User: The target is a helix-turn-helix DNA-binding domain protein from Rhodobacterales, possibly just one domain of it, and the binder is a nanobody.

Target sequence: MAFPKHCIRIHGENVIAYACGEGQVVHHRELLQAIAQTRSLAQVKEAFPASRRNLLEVLSAFGFDFDQLLAEQFSEGLSNARLAEIHGVDAKWIAKKRTSLGQARLPGRPAAGCSDEVVIKAFESAGSYAGAARLLKLDQRTFKRLYLLARSRMDQESG

Starting nanobody: QVQLVESGGGLVQAGGSLRLSCAASGSTSNILSMGWYRQAPGKERELVAAISLNGIINYADSVKGRFTISRDNAKNTVYLQMNSLKPEDTAVYYCNFFKRSPRGGGYEAKEYWGKGTPVTVSS

The predicted pose of the binder on its target:
Amino acid sequence: MAFPKHCIRIHGENVIAYACGEGQVVHHRELLQAIAQTRSLAQVKEAFPASRRNLLEVLSAFGFDFDQLLAEQFSEGLSNARLAEIHGVDAKWIAKKRTSLGQARLPGRPAAGCSDEVVIKAFESAGSYAGAARLLKLDQRTFKRLYLLARSRMDQESG
Amino acid sequence: QVQLVESGGGLVQAGGSLRLSCAASGSTSNILSMGWYRQAPGKERELVAAISLNGIINYADSVKGRFTISRDNAKNTVYLQMNSLKPEDTAVYYCNFFKRSPRGGGYEAKEYWGKGTPVTVSS
Repeated sequence: MAFPKHCIRIHGENVIAYACGEGQVVHHRELLQAIAQTRSLAQVKEAFPASRRNLLEVLSAFGFDFDQLLAEQFSEGLSNARLAEIHGVDAKWIAKKRTSLGQARLPGRPAAGCSDEVVIKAFESAGSYAGAARLLKLDQRTFKRLYLLARSRMDQESG
Repeated sequence: QVQLVESGGGLVQAGGSLRLSCAASGSTSNILSMGWYRQAPGKERELVAAISLNGIINYADSVKGRFTISRDNAKNTVYLQMNSLKPEDTAVYYCNFFKRSPRGGGYEAKEYWGKGTPVTVSS
């Protein structure tokens, strides 16, 4: 049986199974709780043991934006070494993320008429990164980066 | 915070249909999951259906093929279309939003619940 790219299969009431070759069963609410509270991949891995790749796919399937978490942590001044320790990953991986997210912020400003309000409204209207990206005629990675910036600015202003 | 208002419940004959709605207002950013739970008298509250932000849907086995969850992001509203209703579906149905909220230097899980909308399915 071929597994879907999201590595998630729903198995009965209140139970989420994932299938990226690891076949672990995690209760729906326990997974949501871990995702909602986490500041680190290491914390989520305790509730949902998986490889880093599979863990990030599961998080994404539930709408958790790991890049947004990293961007917030970068803006707090945390070093690559400290973040590697927090997330249980190597510092080179964090350094690549810092560069990638920094480039997305720079090229996305001022993107073709995509103000923070436009980006937020597109996401709210479409209900997904893919859908919102199509509405604005952007690739999904570019839209996600613009959304990260818009969310960060709005969250700071709202408190 | 988030306020949830359910509507669409009522009395229906077995085999009939109902459509529940749940409108959310307030601070609706960072919602991870929207869904419906139900609680019959003397029983524990149980999941009926949930939909994640990116469209992953989870149904209880007892409602698969009969119920459909959907959302309208522009209206911050989640729906439950209930077809082929059975007396066993009789319960109070609660809307539930599951949110990731900042708190101090970290995050917390916040659940929001509606007041519930009663559904009665007569034989």

Where does it sit?

Expert: Mainly on the target's R29 to R39 stretch, which is largely helical, and the neighbouring S60 to F64 patch. Numbering is sequential along each chain, not by an antibody scheme. All structures and outcomes here are computational predictions, not measurements.

User: What would you expect from mutating the nanobody's L to R at position 53 and Y to N at position 107?

Expert: Expect much weaker binding, with no reliable pose. In CDR2, L53 rests on target G63. In CDR3, Y107 lies against target Q37 and R39 and hydrogen-bonds to E72. Asparagine probably lacks the reach for both jobs, though the new charge at 53 may also hurt.

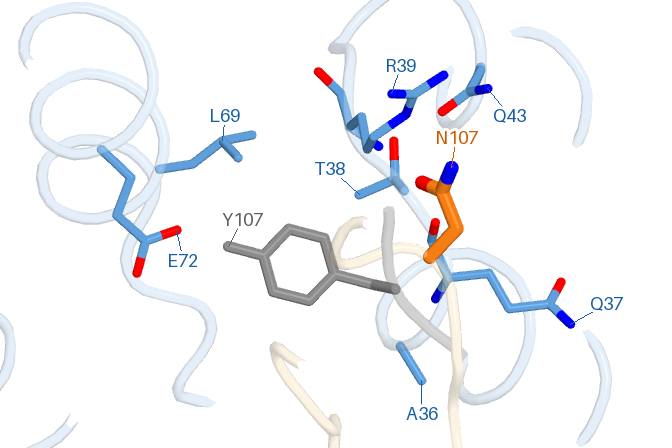
Y to N at position 107, overlaid on the earlier pose near target Q37, R39 and E72, with the old side chain gray, the new one orange and target residues blue. Dashes in these pictures mark polar contacts in a single prediction; only those that persist from model to model count as bonds in the text.

User: Does the variant with N to L at position 30 and F to D at position 98 lose affinity?

Expert: Yes, a large loss is predicted, and its placement is uncertain. N30 in CDR1 has no steady contact, but F98 in CDR3 covers target L32 and Q33. Putting a charge against that leucine is the likelier problem.

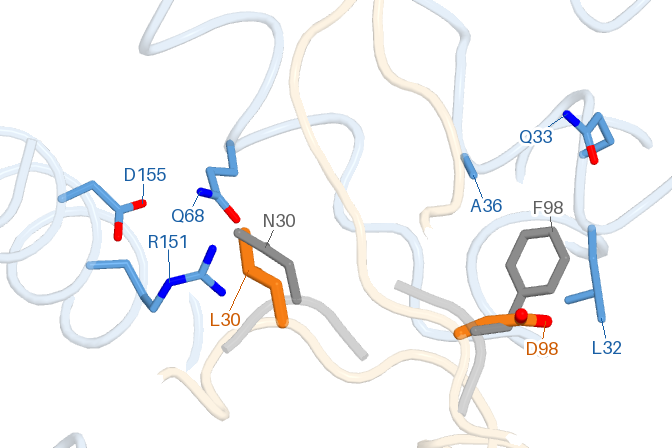
N to L at position 30 and F to D at position 98, on the earlier pose near target L32, Q33 and R151.

User: Do S to I at position 33 and S to A at position 52 improve binding?

Expert: No, a major regression is predicted, without a dependable pose. S33 in CDR1 touches target L32, while S52 in CDR2 hydrogen-bonds to the target's A61 backbone and meets F62. Alanine lacks the hydroxyl, and isoleucine's branched shape may fit poorly.

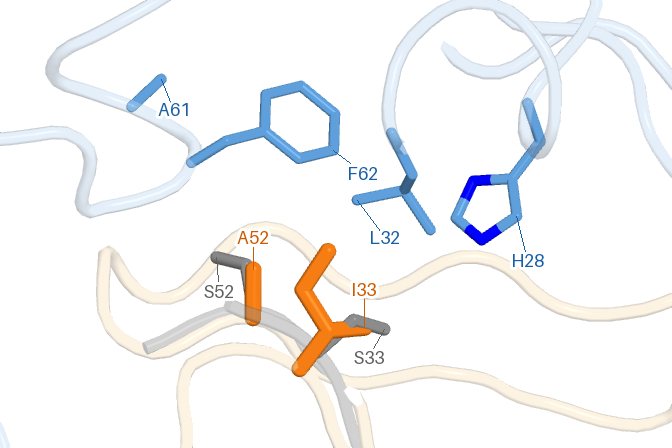
S to I at position 33 and S to A at position 52, on the earlier pose near target L32, A61 and F62.

User: Would R to L at position 100 with E to V at position 108 mature affinity?

Expert: No, predicted affinity erodes sharply, and no clear pose emerges. Both sit in CDR3. E108 only grazes the target, but R100 hydrogen-bonds to the backbone of target I35, A36 and T38 and lies against A36 and F64. Arginine suits the exposed carbonyls at a helix end, whereas leucine's side chain cannot bond to them.

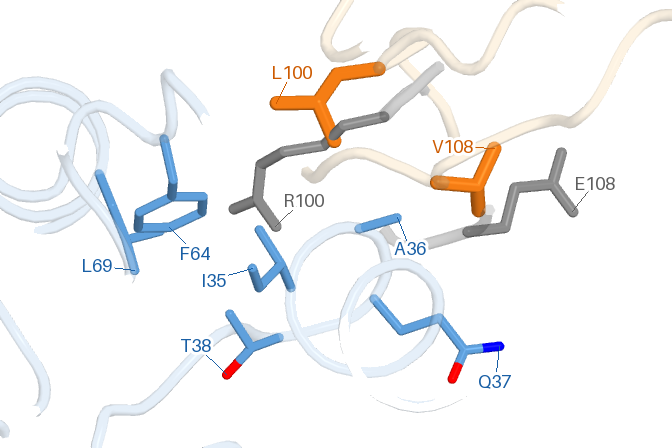
R to L at position 100 and E to V at position 108, on the earlier pose near target I35, A36 and T38.

User: Is T to I at position 28 with N to L at position 58 a gain-of-binding variant?

Expert: Yes, it gains predicted binding and becomes the current lead. Position 28 in CDR1 has no steady contact either way. In CDR2, N58 touches only target I10, while L58 also reaches E13 and H28, plausibly offering a better nonpolar surface. The pose shifts too, bringing framework L47 onto target H28 and binder I56 onto F62.

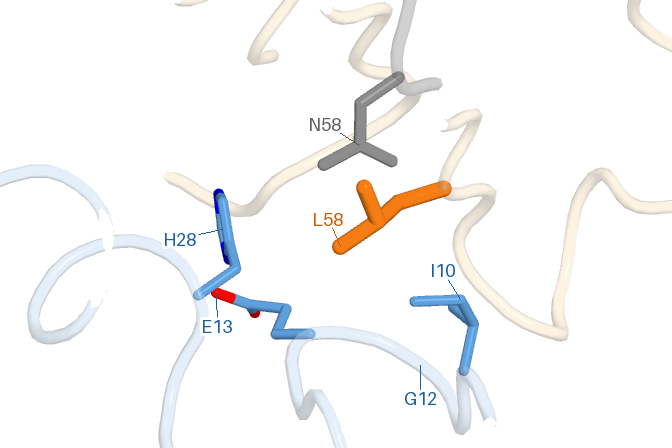
N to L at position 58, with target I10, E13 and H28.

User: With L to Q at position 53, N to R at position 54 and I to Y at position 56, does it hold on as well?

Expert: No, it is predicted to hold far less well. Within CDR2, Q53 still meets target G63, and R54 keeps the bond to the S60 backbone while trading A61 for G63. But of the target residues I56 covers, F3, I10, A61 and F62, Y56 retains only A61, suggesting tyrosine fits this hydrophobic patch badly. The pose moves, and binder L32 leaves target L32.

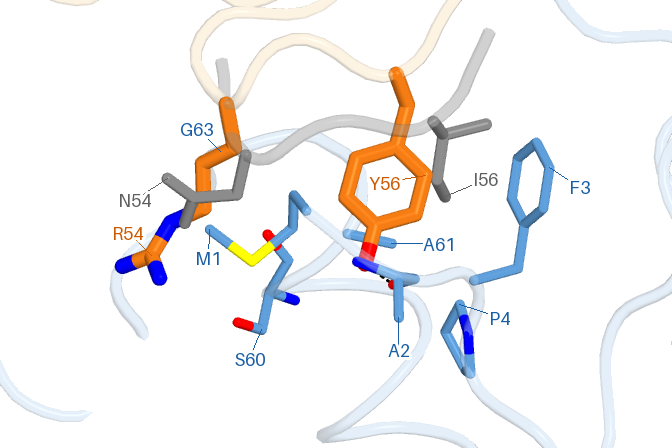
N to R at position 54 and I to Y at position 56, with target F3, S60, A61 and G63.

User: What would you expect from S to F at position 29 and S to L at position 33?

Expert: Expect stronger binding, probably, so this becomes the current lead. In CDR1, S29 has no steady partner, whereas F29 lies against target Y147 and R151, both good partners for an aromatic ring. L33 keeps serine's contact with target L32 and adds F62. Binder L47 loses target H28, but the added packing apparently outweighs that.

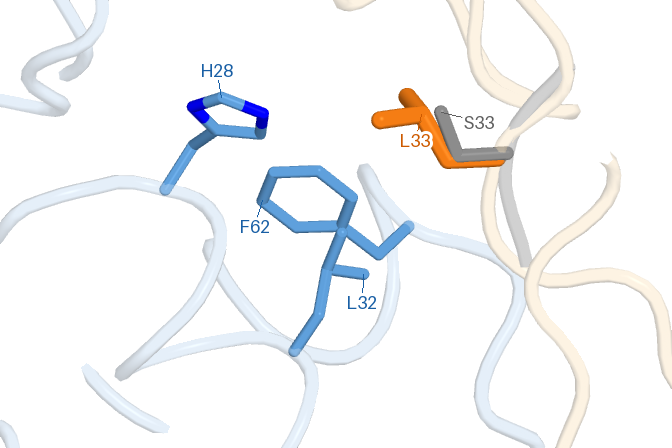
S to L at position 33, with target H28, L32 and F62.

User: Does combining R to F at position 100, P to H at position 102 and A to Y at position 109 lose affinity?

Expert: Yes, predicted affinity falls steeply, with no trustworthy pose. P102 and A109 in CDR3 only brush the target, so suspicion falls on phenylalanine, which cannot replace R100's backbone bonds. The other, bulkier rings could also crowd the loop.

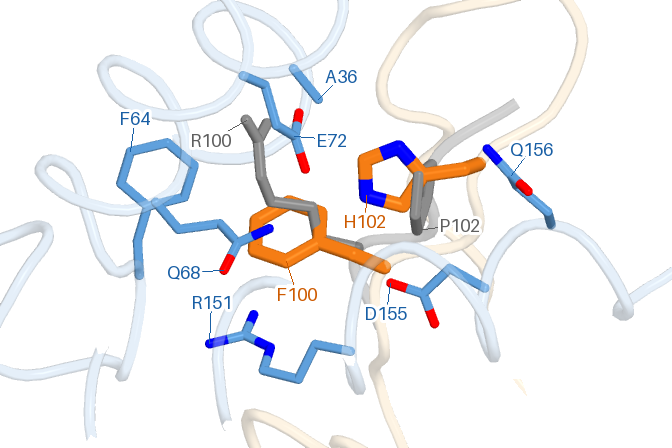
R to F at position 100 and P to H at position 102, with target A36, F64 and Q156.

User: Are L to S at position 53 and G to S at position 105 an improvement?

Expert: No, predicted binding is about the same, and neither is kept. S53 gives up leucine's packing on target G63, suggesting that contact matters little. In CDR3, S105 bonds to target R39 through its backbone, just as glycine does.

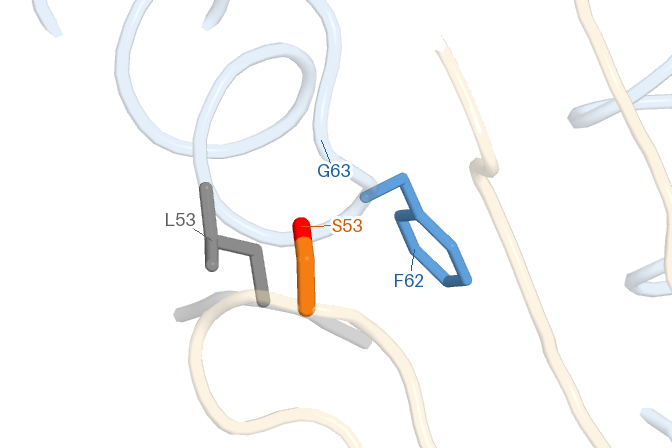
L to S at position 53, with target F62 and G63.

User: Would F to W at position 98 with R to M at position 100 be affinity-maturing?

Expert: No, it badly erodes predicted affinity. W98 keeps target L32 and meets R29 in place of Q33. M100 still lies against target A36 and F64 but forms none of arginine's hydrogen bonds, so packing alone seems insufficient. The pose slides: framework Y37 gains target E13, while binder L32 abandons target L32, I35 and A36 for G63.

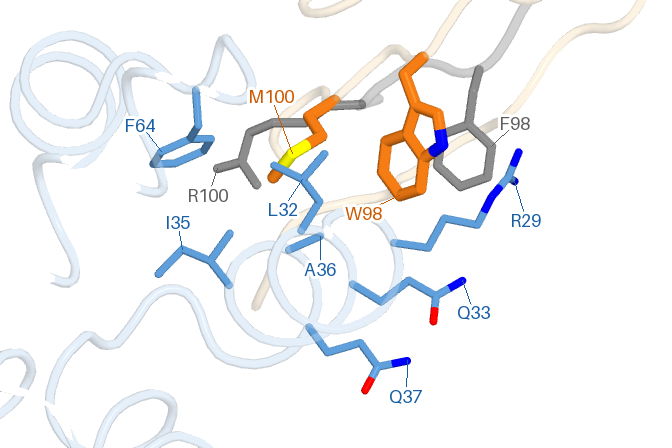
F to W at position 98 and R to M at position 100, with target R29, L32, A36 and F64.

User: Do L to S at position 53, P to R at position 102 and E to G at position 108 gain binding?

Expert: Yes, a gain is predicted, making this the current lead. Where proline hardly touches, R102 forms a salt bridge with target E76, lies against E72 and hydrogen-bonds to S152, so a positive charge appears to suit this acidic spot. G108 turns a glancing contact into a backbone-to-backbone bond with target A36, perhaps through glycine's flexibility, while S53 just skims G63. Binder F29, N30 and L32 gain target M154, R151 and G63 respectively, though binder N54 loses a backbone bond to A61. The mutations' individual shares are unknown.

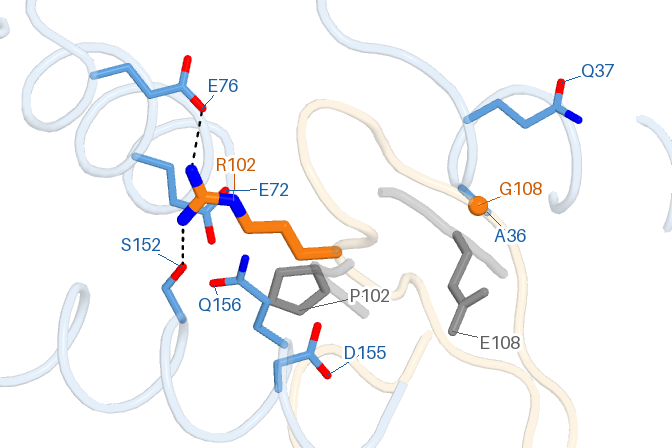
P to R at position 102 and E to G at position 108, with target A36, E72, E76 and S152.

User: Does it hold on as well with L to F at position 32, R to D at position 100 and G to R at position 105?

Expert: No, the modelled hold is far weaker and the pose unresolved. Binder L32 in CDR1 nestles among target L32, I35, A36, F62 and G63, where a ring may not fit. Aspartate would likely repel the carbonyls R100 binds, and R105 puts a positive charge near target R39.

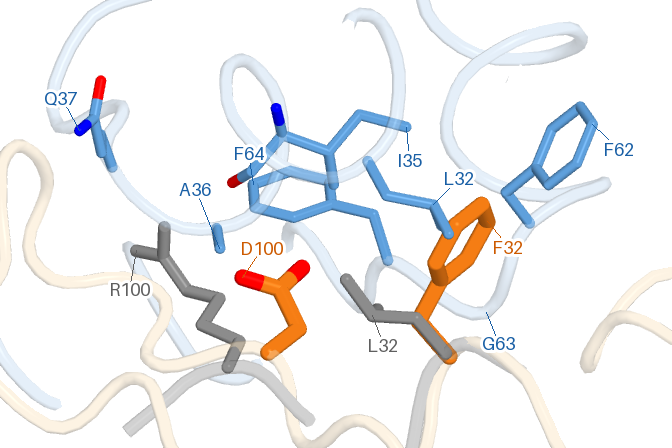
L to F at position 32 and R to D at position 100, on the earlier pose near target L32, I35, A36 and F62.

User: What would you expect from S to K at position 52 and R to K at position 100?

Expert: Expect much weaker binding, with no settled pose. Lysine keeps the charge at 100 but lacks arginine's broad array of hydrogen-bond donors. At 52 it is probably too long for serine's place beside target A61. Either could be responsible.

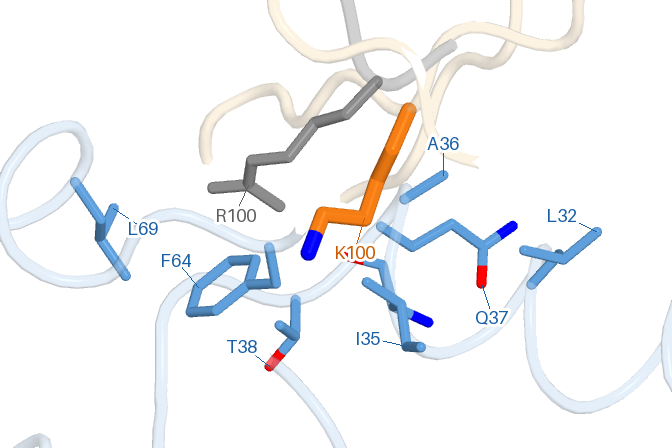
R to K at position 100, on the earlier pose near target I35, A36 and T38.

User: Do N to M at position 54 and G to E at position 105 cost affinity?

Expert: Yes, the predicted loss is large and the docking uncertain. Methionine cannot reproduce the side-chain hydrogen bonding available to N54, which binds the target's S60 backbone. Glutamate might seem suited to target R39, but the existing bond uses the binder's backbone, and a larger residue may disturb the loop.

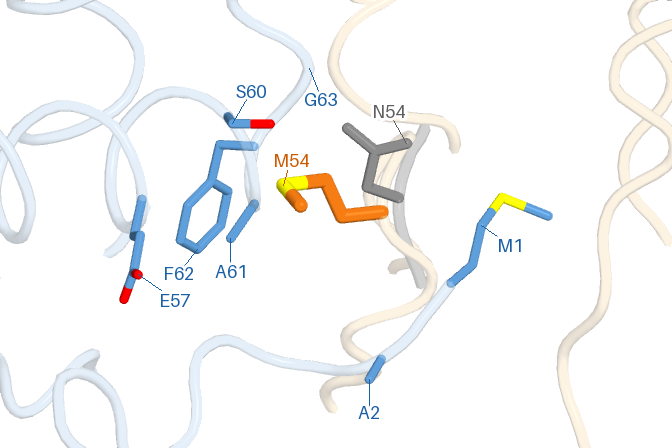
N to M at position 54, on the earlier pose near target S60 and A61.

User: Is L to V at position 32 with F to V at position 98 an improvement?

Expert: No, it is a severe predicted regression with no convincing pose. Both original residues press on target L32, and F98 also meets R29. The shorter valines probably leave gaps despite being hydrophobic.

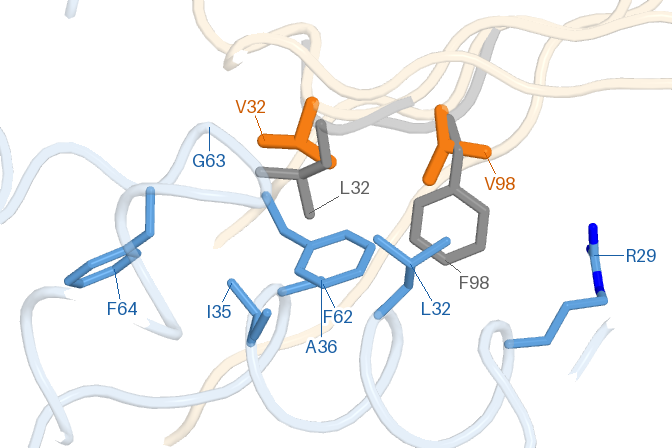
L to V at position 32 and F to V at position 98, on the earlier pose near target R29, L32 and I35.

User: Would R to N at position 102 and G to W at position 105 mature affinity?

Expert: No, computed affinity drops greatly, and the placement is unreliable. Asparagine cannot form the salt bridge to target E76, and tryptophan may distort the backbone that bonds to target R39.

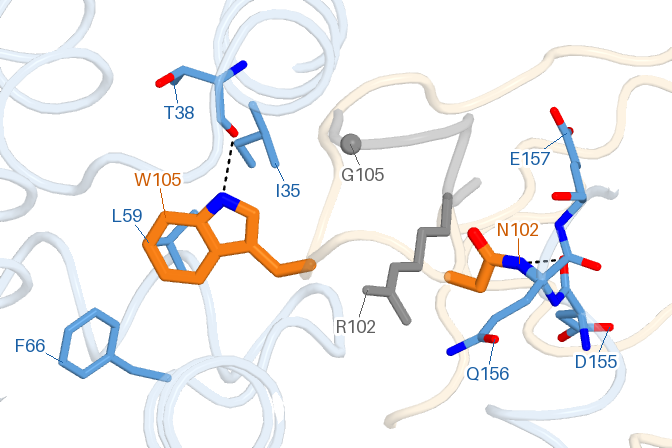
R to N at position 102 and G to W at position 105, with target T38, D155 and Q156.

User: Do S to D at position 52, G to F at position 55 and S to V at position 101 gain binding?

Expert: No, they lose much of the predicted binding, along with a definite pose. Aspartate replaces the hydroxyl that bonds to the target's A61 backbone with a charge beside hydrophobic F62. G55 in CDR2 and S101 in CDR3 scarcely touch the target, so contacts say little about their role.

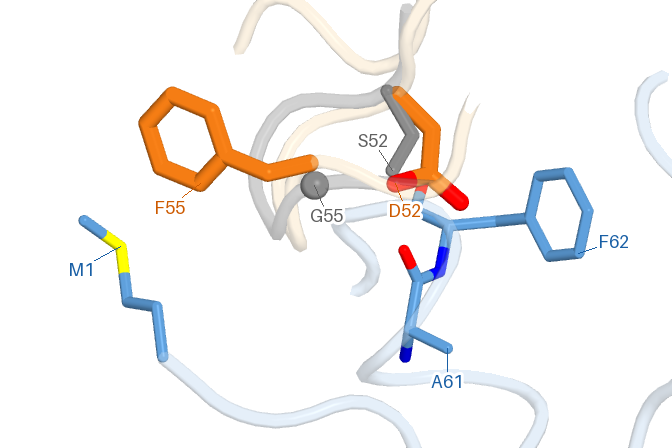
S to D at position 52 and G to F at position 55, on the earlier pose near target A61 and F62.

User: With L to S at position 33 and L to F at position 58, does it hold on as well?

Expert: No, the predicted hold is much weaker and the pose undetermined. Reverting to serine reduces the nonpolar surface facing target L32, and phenylalanine may crowd leucine's place among target I10, E13 and H28. Earlier leads tolerate S33, which casts some suspicion on F58.

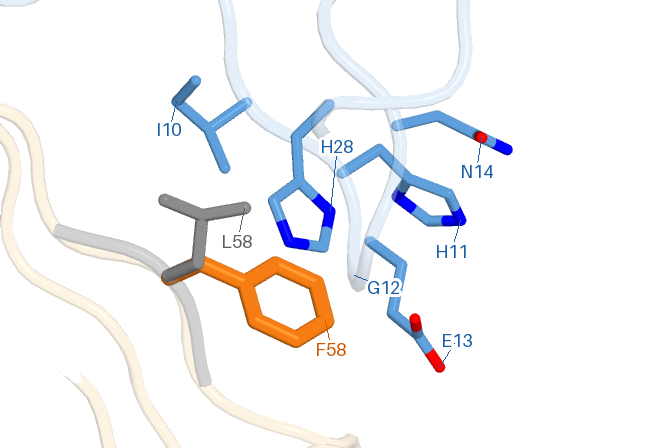
L to F at position 58, on the earlier pose near target I10, E13 and H28.

User: Which design comes out best?

Expert: The current lead, carrying I28, F29, L33, S53, L58, R102 and G108. It is predicted to bind far better than the start, with a confidently modelled interface.

Final sequence: QVQLVESGGGLVQAGGSLRLSCAASGSIFNILLMGWYRQAPGKERELVAAISSNGIILYADSVKGRFTISRDNAKNTVYLQMNSLKPEDTAVYYCNFFKRSRRGGGYGAKEYWGKGTPVTVSS

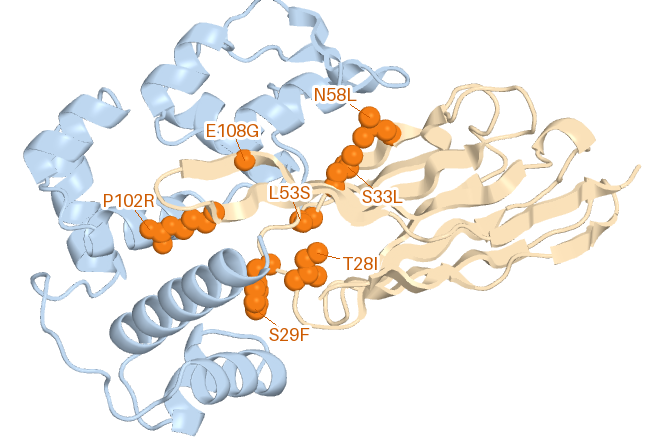
The final complex, with the target pale blue, the binder pale orange and mutated side chains as orange spheres.

User: What does this target want from a binder?

Expert: The predictions favor a closely fitted hydrophobic centre: binder L32, L33 and F98 around target L32, with I56 and L58 toward target I10. Aromatic F29 extends the interface to target R151 and M154.

They also favor polar anchors: binder R100 on the target's I35 to T38 backbone, S52 and N54 on the A61 and S60 backbone, Y107 against E72, and R102 paired with E76. Small residues suit 105 and 108, which bond through their backbones, and position 53 tolerates serine.

They argue against replacing R100, even with lysine, removing the hydroxyl at 52, adding bulk at 105, or resizing or charging the central hydrophobic residues. Since every variant combines mutations, these single-position preferences remain inferences.